A helical minibinder against a bacterial acyltransferase

A phenylalanine with an arginine beside it marked the site on this bacterial acyltransferase, a largely helical surface of aromatic and aliphatic side chains interspersed with positive charges. The binder was a 68-residue design with three helices. All structures and outcomes here were computed, not measured, each effect reflecting how a predicted interface was rated.

Target sequence: MMARLISSRLWFAQLILRLLPETRCFRFKRSLLCFAGAEVAADTRICSSASVLGSGSLEIGSDTWIGHQVLIVASASVSIGSYVDIGPRVFIGTGSHEIDSEDLRSAGKGVSSPIVIEDGAWIGAGAMIMPGVTIGTKAVVGAGALVRGDVTPRSIVVGVPAREVGTIDDKKDIL

Starting binder: DDIEEELKKLMDEMFELVMKMLRKGLGKELEEILEDAFKKYDDDDDEDIIEVFMKAVKRLQEVVEKNQ

The predicted pose of the binder on its target:
């Protein structure tokens, strides 16, 4: 059974995290998240303004950048690989609701699905990664993109909703 | 590594003290201690962060003991 985030420790970790300089003390920041039950590998840098929520699991590989004000909602598992660059204000959320046409609230039964961001991916600023999405190796997600489906390795996706516009082997200034 | 083990031990100690202070209604004093301990830290030196952490733990312990 994979280790899960422990909510009281996560709150404590983030209390301390907010007191640290935004782009320094990365080794200590990694240790804080590990104390809360995350698995964060070496050389990964997490900005102080990033937030982690949820009681699922969080794994982050080595030498990954988690940018300013990134929000990770790990109600189910979130797995982020190595050498991943996650831009500012990216949303990574595993939770949603079924649409309920019968009861008082449109947001019905809670559901969650894991998110996987594979090695070398680049997630542009302000992108939204929705539940159940796998972003393939070295894929590029354009700034502000709404990603509701899997992104094949090495592809470049942009827009709302995200659509493939090319591959990194064919690269242009698309972002 | 030895630094990571030391940090884990310090985090355990600080976590327990923080929770104890909150249960005793010492949230304001807790906030002051943590802000004071970390307010001037902007160094990327891991050894300095351990010293800051140890000082904070010591101060928290003193407050908890005074309010038993």
């Amino acid at each position: 059974m994979m280790a899960r985030l422990i909510s009281s420790r996560l709150w404590f970790a983030q209390l301390i995290l907010r007191l640290l300089p935004e782009t320094r003390c990365f080794r200590f920041k990694r240790s804080l998240l590990c104390f809360a039950g995350a698995e964060v590998a070496a050389d990964t840098r997490i900005c102080s303004s990033a937030s982690v929520l949820g009681s699922g699991s969080l794994e982050i590989g080595s030498d990954t950048w988690i940018g300013h004000q990134v929000l990770i909602v790990a109600s189910a598992s979130v797995s982020i690989g190595s050498y991943v660059d996650i831009g500012p204000r990216v949303f990574i959320g595993t939770g949603s609701h079924e649409i309920d046409s019968e009861d008082l609230r449109s947001a019905g039964k809670g559901v969650s699905s894991p998110i996987v961001i594979e090695d070398g991916a680049w997630i542009g600023a302000g992108a939204m990664i929705m539940p159940g999405v796998t972003i393939g190796t070295k894929a590029v997600v354009g700034a502000g993109a709404l990603v509701r489906g899997d992104v094949t390795p090495r592809s470049i996706v942009v827009g709302v909703p995200a659509r493939e516009v090319g591959t990194i082997d064919d690269k242009k200034d698309i972002l | 590594d030895d630094i990571e083990e030391e940090l884990k031990k310090l985090m355990d100690e600080m976590f327990e003290l923080v929770m104890k202070m909150l249960r005793k209604g010492l949230g304001k004093e807790l906030e002051e201690i943590l802000e004071d301990a970390f307010k001037k830290y902007d160094d990327d030196d891991d050894e300095d962060i351990i010293e800051v952490f140890m000082k904070a733990v010591k101060r928290l312990q003193e407050v908890v003991e005074k309010n038993q």

Each variant carried three mutations in the parent, meaning the best binder so far, so no effect could be assigned to one alone.

The first variant put serine in place of Asp42, leucine in place of Ile49 and arginine in place of Phe53. Asp42 had rested on the target's Pro21, the other two on its Phe28. This binder was predicted to bind more weakly. Arg53 still reached the target's Phe28 but Leu49 did not, probably leaving that ring a poorer nonpolar cover.

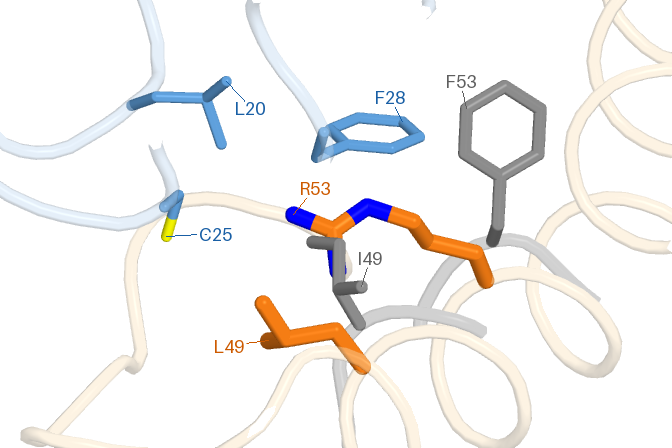
Arginine for Phe53 and leucine for Ile49 near the target's Leu20, Cys25 and Phe28, with old side chains gray, new ones orange and target residues blue. Dashes in these pictures mark polar contacts in a single prediction; the description keeps to bonds found in a majority of the models.

Next, leucine replaced Phe38, glycine Asp46 and threonine Ile49. Phe38 had spanned the target's Ile16, Leu19 and Leu20, Asp46 had paired with its Arg27, and Ile49 had met its Phe28. By the model, binding became less likely. Thr49 kept its partner, but Leu38 reached only the target's Leu19 and Gly46 lost the salt bridge; either loss could have mattered.

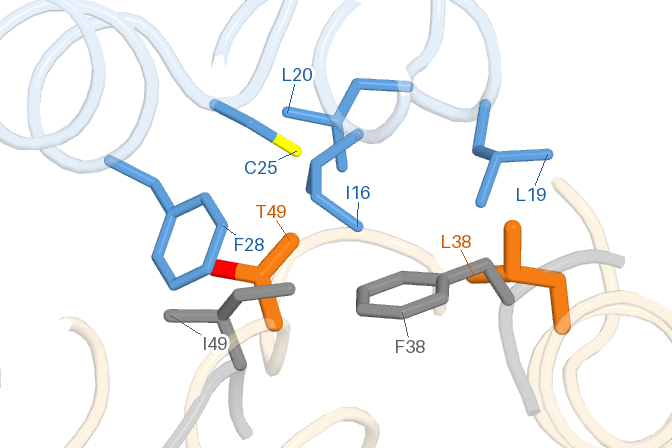
Leucine for Phe38 and threonine for Ile49 beside the target's Ile16, Leu19, Leu20, Cys25 and Phe28.

In the binder's first helix, phenylalanine went in for Leu7, isoleucine for Met11 and tyrosine for Phe15. Leu7 had touched the target's Phe28; Met11 its Phe28, Ser31, Leu32 and Phe35; and Phe15 its Ser8, Arg9, Phe12 and Phe35. The variant was predicted to bind far more tightly and became the parent. All that packing survived, while Phe7 extended to the target's Arg27 and Ser31, and Tyr15 hydrogen-bonded to its Ser8. Broader coverage and an added polar anchor plausibly explained the gain.

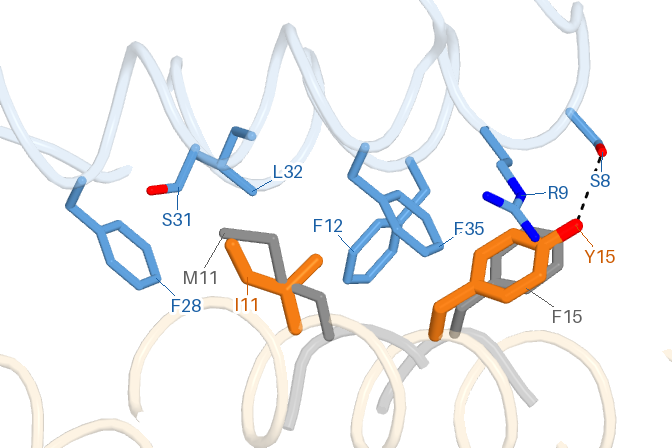
Isoleucine for Met11 and tyrosine for Phe15 with the target's Ser8, Arg9, Phe12, Phe28, Ser31, Leu32 and Phe35.

Glutamate then replaced both Tyr15 and Asp42, the latter now paired with the target's Arg24, and asparagine replaced Met14, which had lain against the target's Phe12. The model found this variant far less likely to bind. It could not be placed reliably, so its contacts were unknown, though two polar groups presumably suited the aromatic surface poorly.

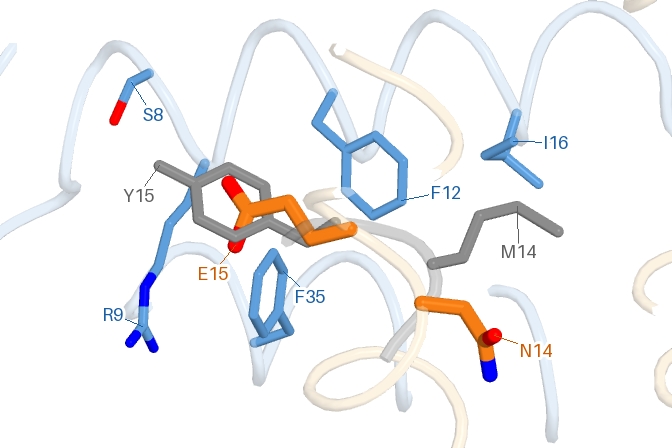
Glutamate for Tyr15 and asparagine for Met14 near the target's Ser8, Arg9, Phe12 and Phe35.

Another variant had tryptophan in place of Tyr15, valine in place of Leu34 and leucine in place of Phe38. Tyr15 had bonded to the target's Ser8, Leu34 had touched its Leu15, and Phe38 its Leu19 and Leu20. Predicted binding was much weaker. Trp15 kept most of its packing but lost the hydrogen bond, Val34 made no lasting contact, and Leu38 held only the target's Leu19. Extra bulk in one helix apparently could not offset shorter reach in the next.

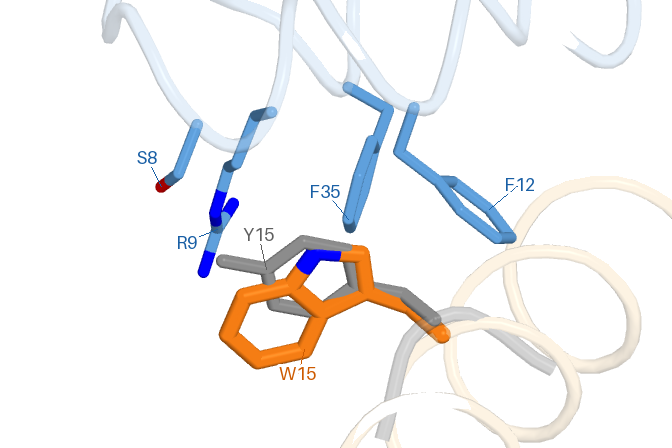
Tryptophan for Tyr15 against the target's Ser8, Arg9, Phe12 and Phe35.

Serine for Asp12, lysine for Glu31 and methionine for Phe53 followed. Asp12 had grazed the target's Phe35, Glu31 had no regular partner, and Phe53 had contacted the target's Ile16 and Phe28. By the model this binder was more likely to bind, and it took over as parent. Met53 retained only the target's Phe28 and the other two gained nothing, so the contacts did not explain the improvement.

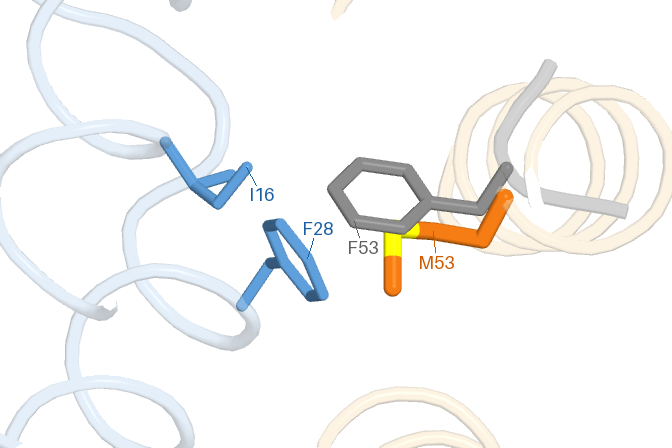
Methionine for Phe53 beside the target's Ile16 and Phe28.

Leucine then stood in for Glu4, phenylalanine for Ile11 and glutamate for Asp46. The original acids had paired with the target's Arg30 and Arg27, respectively, while Ile11 had nestled among its Phe28, Ser31, Leu32 and Phe35. Weaker binding was predicted. Phe11 and Glu46 kept their partners, but Leu4 could form no salt bridge, and the binder's Ile3 and Phe7 lost the target's Arg27. The larger ring may have nudged the helix.

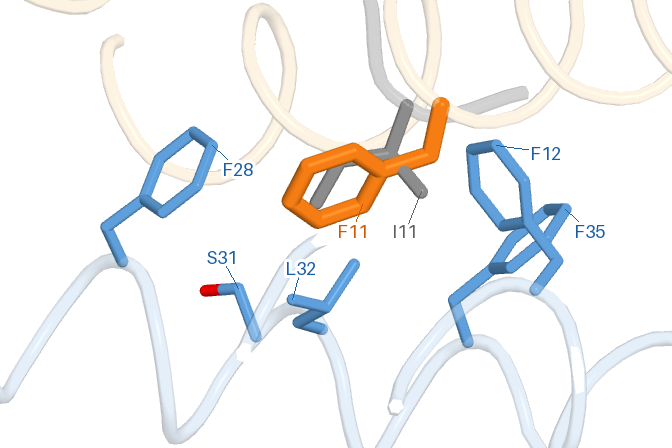
Phenylalanine for Ile11 among the target's Phe12, Phe28, Ser31, Leu32 and Phe35.

Methionine replaced both Leu30 and Ile49, and glycine replaced Lys39. Of these, only Ile49 had consistently touched the target, at Phe28. This variant was predicted to bind more tightly and was carried forward. Met49 kept that contact, Met30 reached the target's Leu15, and the binder's Glu35 and Phe38 picked up the target's Leu19 and Phe28, respectively. Methionine's reach, perhaps with room freed by glycine, seemed to let the second helix settle in.

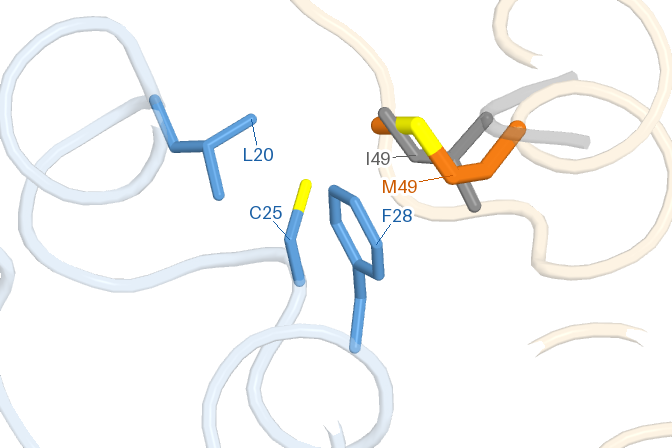
Methionine for Ile49 near the target's Leu20, Cys25 and Phe28.

The next mutations were methionine for Glu4, phenylalanine for Met30 and arginine for Phe38. Glu4 had paired with the target's Arg27 and Arg30, Met30 had met its Leu15, and Phe38 had covered its Ile16, Leu19, Leu20 and Phe28. Binding became far less likely, by the model. Both salt bridges vanished, Phe30 only brushed the surface, and Arg38 held just the target's Leu19, its charge probably ill suited to that greasy patch.

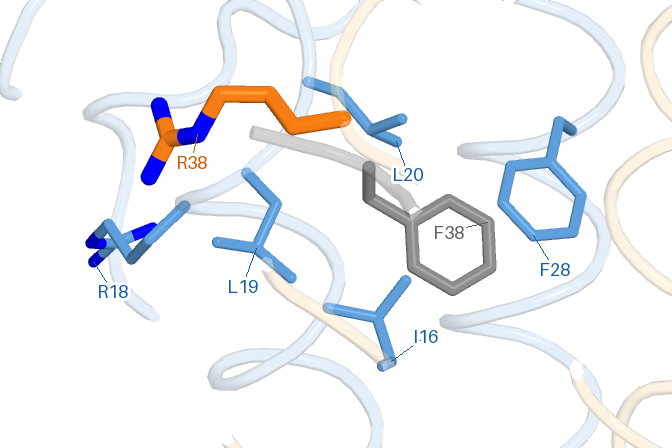
Arginine for Phe38 with the target's Ile16, Arg18, Leu19, Leu20 and Phe28.

Three binder residues in contact with the target's Phe28 then changed together: leucine for Ile11, methionine for Phe38 and lysine for Met49. The prediction was for much weaker binding. Leu11 kept its neighbours and added the target's Phe12, but Met38 lost the target's Leu20 and Phe28, and Lys49 touched its Cys25 instead. Partly uncovering the target's Phe28 was a likely cause.

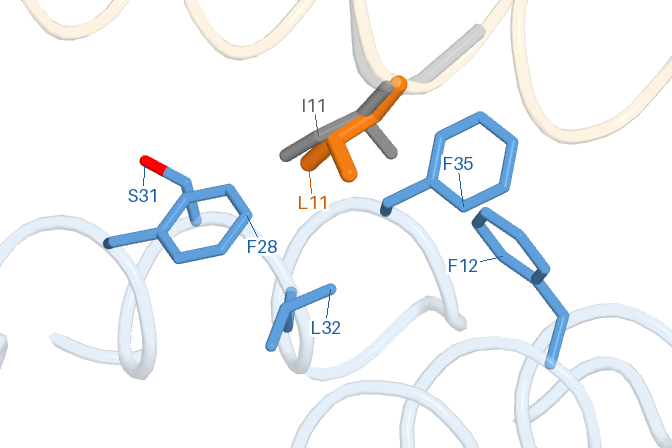
Leucine for Ile11 among the target's Phe12, Phe28, Ser31, Leu32 and Phe35.

Threonine replaced Ile3, alanine Val18 and serine Asp43. Ile3 had leaned on the target's Arg27, Val18 on its Trp11 and Phe12, and Asp43 had skimmed its loop around Arg24. Predicted binding was essentially unchanged, and the parent stayed. Thr3 scarcely reached the target and Ala18 lost the target's Trp11, but the binder's Met19 took up that ring, perhaps compensating.

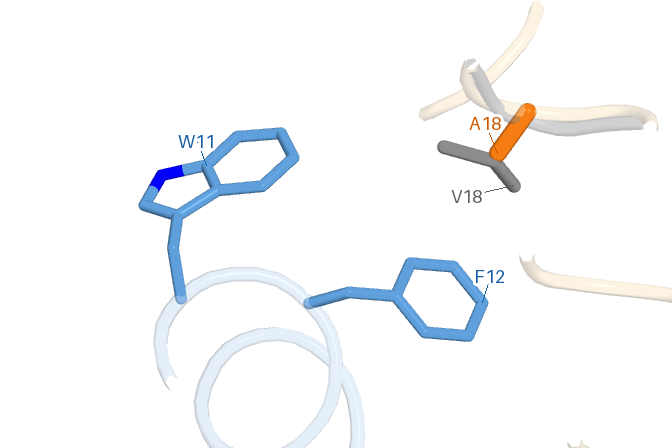
Alanine for Val18 beside the target's Trp11 and Phe12.

Aspartate went in for Glu4, and phenylalanine for both Ile11 and Met14. Glu4 had paired with the target's Arg27 and Arg30, Ile11 had sat between its Phe28 and Phe35, and Met14 on its Phe12. This binder was predicted to bind far more weakly. All three positions kept their partners, yet the binder's Leu34 lost the target's Ile16, and Glu35 lost the target's Leu19. Crowding by two new rings may have shifted the second helix.

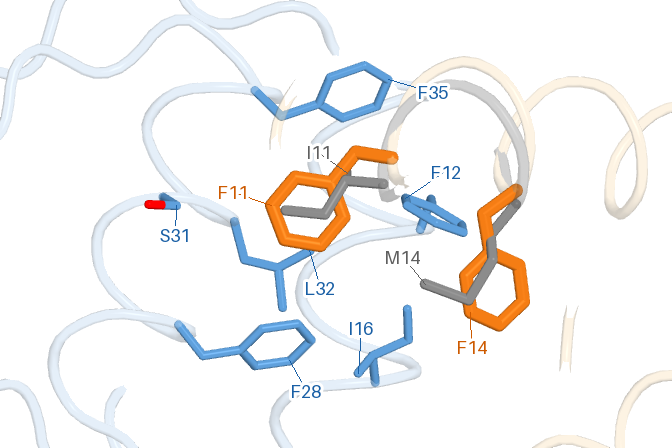
Phenylalanine for Ile11 and Met14 with the target's Phe12, Ile16, Phe28, Ser31, Leu32 and Phe35.

Phenylalanine then replaced Val18, which had touched the target's Trp11 and Phe12; leucine replaced Phe38, the cover for its Ile16, Leu19, Leu20 and Phe28; and serine replaced Gly39, close to its Leu19. The model rated binding less likely. Phe18 gained the target's Leu15 while the binder's Met30 and Leu34 lost it, suggesting competition for space. Leu38 again fell short, missing the target's Leu20 and Phe28.

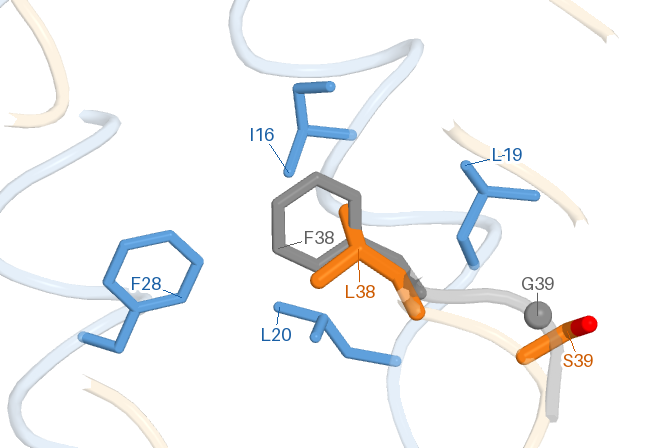
Leucine for Phe38 and serine for Gly39 near the target's Ile16, Leu19, Leu20 and Phe28.

Tyrosine for Ser12, aspartate for Glu35 and alanine for Asp44 came next. Ser12 had grazed the target's Phe35, Glu35 had rested on its Leu19, and Asp44 had touched its Arg24 and hydrogen-bonded to its Cys25 backbone. Binding was about as likely as before, by the model, and the parent was retained. Tyr12 settled against the target's Phe35, possibly offsetting the loss of that hydrogen bond and of the binder's Asp46 salt bridge.

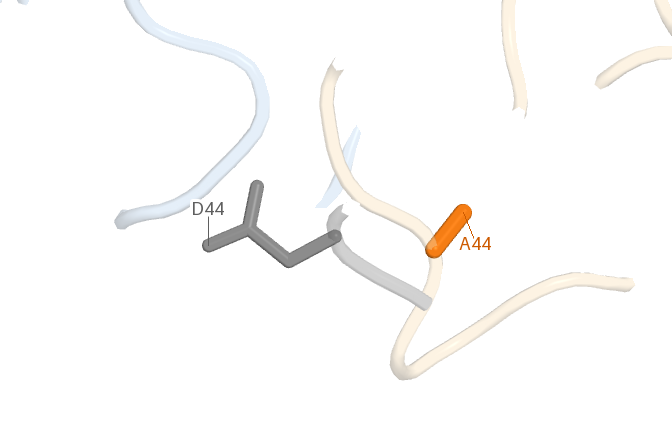
Alanine for Asp44, with the old binder laid onto the new pose and no target residue near enough to draw.

Phenylalanine was put in place of Ile3, and arginine in place of both Ile11 and Leu34. Ile3 had touched the target's Arg27, Ile11 its Phe28, Ser31, Leu32 and Phe35, and Leu34 its Leu15 and Ile16. Far weaker binding was predicted. No trustworthy arrangement emerged, presumably because two positive charges now faced nonpolar surface on an arginine-rich site.

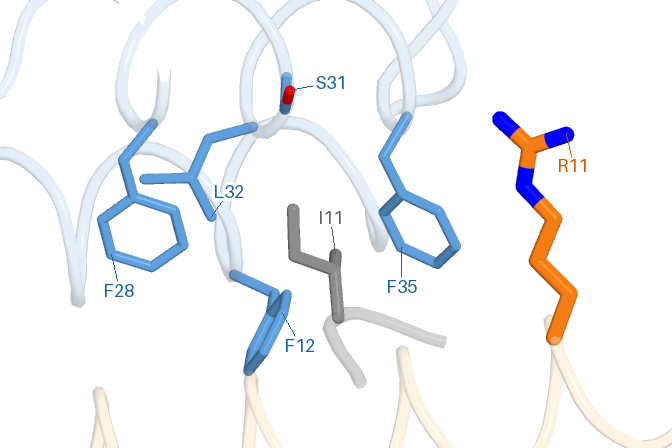
Arginine for Ile11, laid onto the parent's pose, among the target's Phe12, Phe28, Ser31, Leu32 and Phe35.

The best design was therefore the parent that combined Phe7, Ile11 and Tyr15 with Ser12, Lys31 and Met53, and then Met30, Gly39 and Met49. It was predicted to bind far more tightly than the starting binder, through a confidently modelled interface.

Final binder: DDIEEEFKKLISEMYELVMKMLRKGLGKEMKEILEDAFGKYDDDDDEDMIEVMMKAVKRLQEVVEKNQ

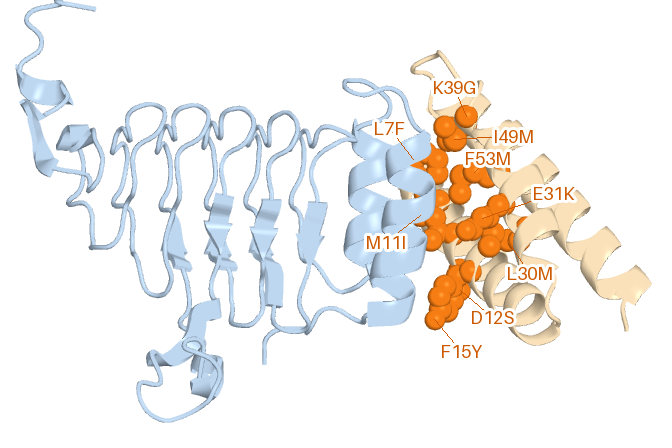
The final complex, with the target pale blue, the binder pale orange and side chains differing from the start as orange spheres.

The predictions favored a nonpolar enclosure for the target's Phe28, supplied by the binder's Phe7, Ile11, Phe38, Met49 and Met53. Binder position 11 did best with compact, branched isoleucine, and position 15 with tyrosine, which packed against the target's Phe12 and Phe35 while bonding to its Ser8. Position 38 suited phenylalanine, broad enough to span the target's Ile16, Leu19 and Leu20; every variant replacing it was predicted to bind more weakly. Flexible aliphatic chains at binder positions 14, 30 and 34 covered the target's Phe12, Leu15 and Ile16, and acids belonged at the rim, especially position 4, facing its arginines.

Binder positions 3, 12, 43 and 44 looked more forgiving. With the caveat that mutations always came in groups, the predictions argued against charges in the nonpolar centre, extra rings at positions 11 and 14, and smaller side chains at 34 and 38.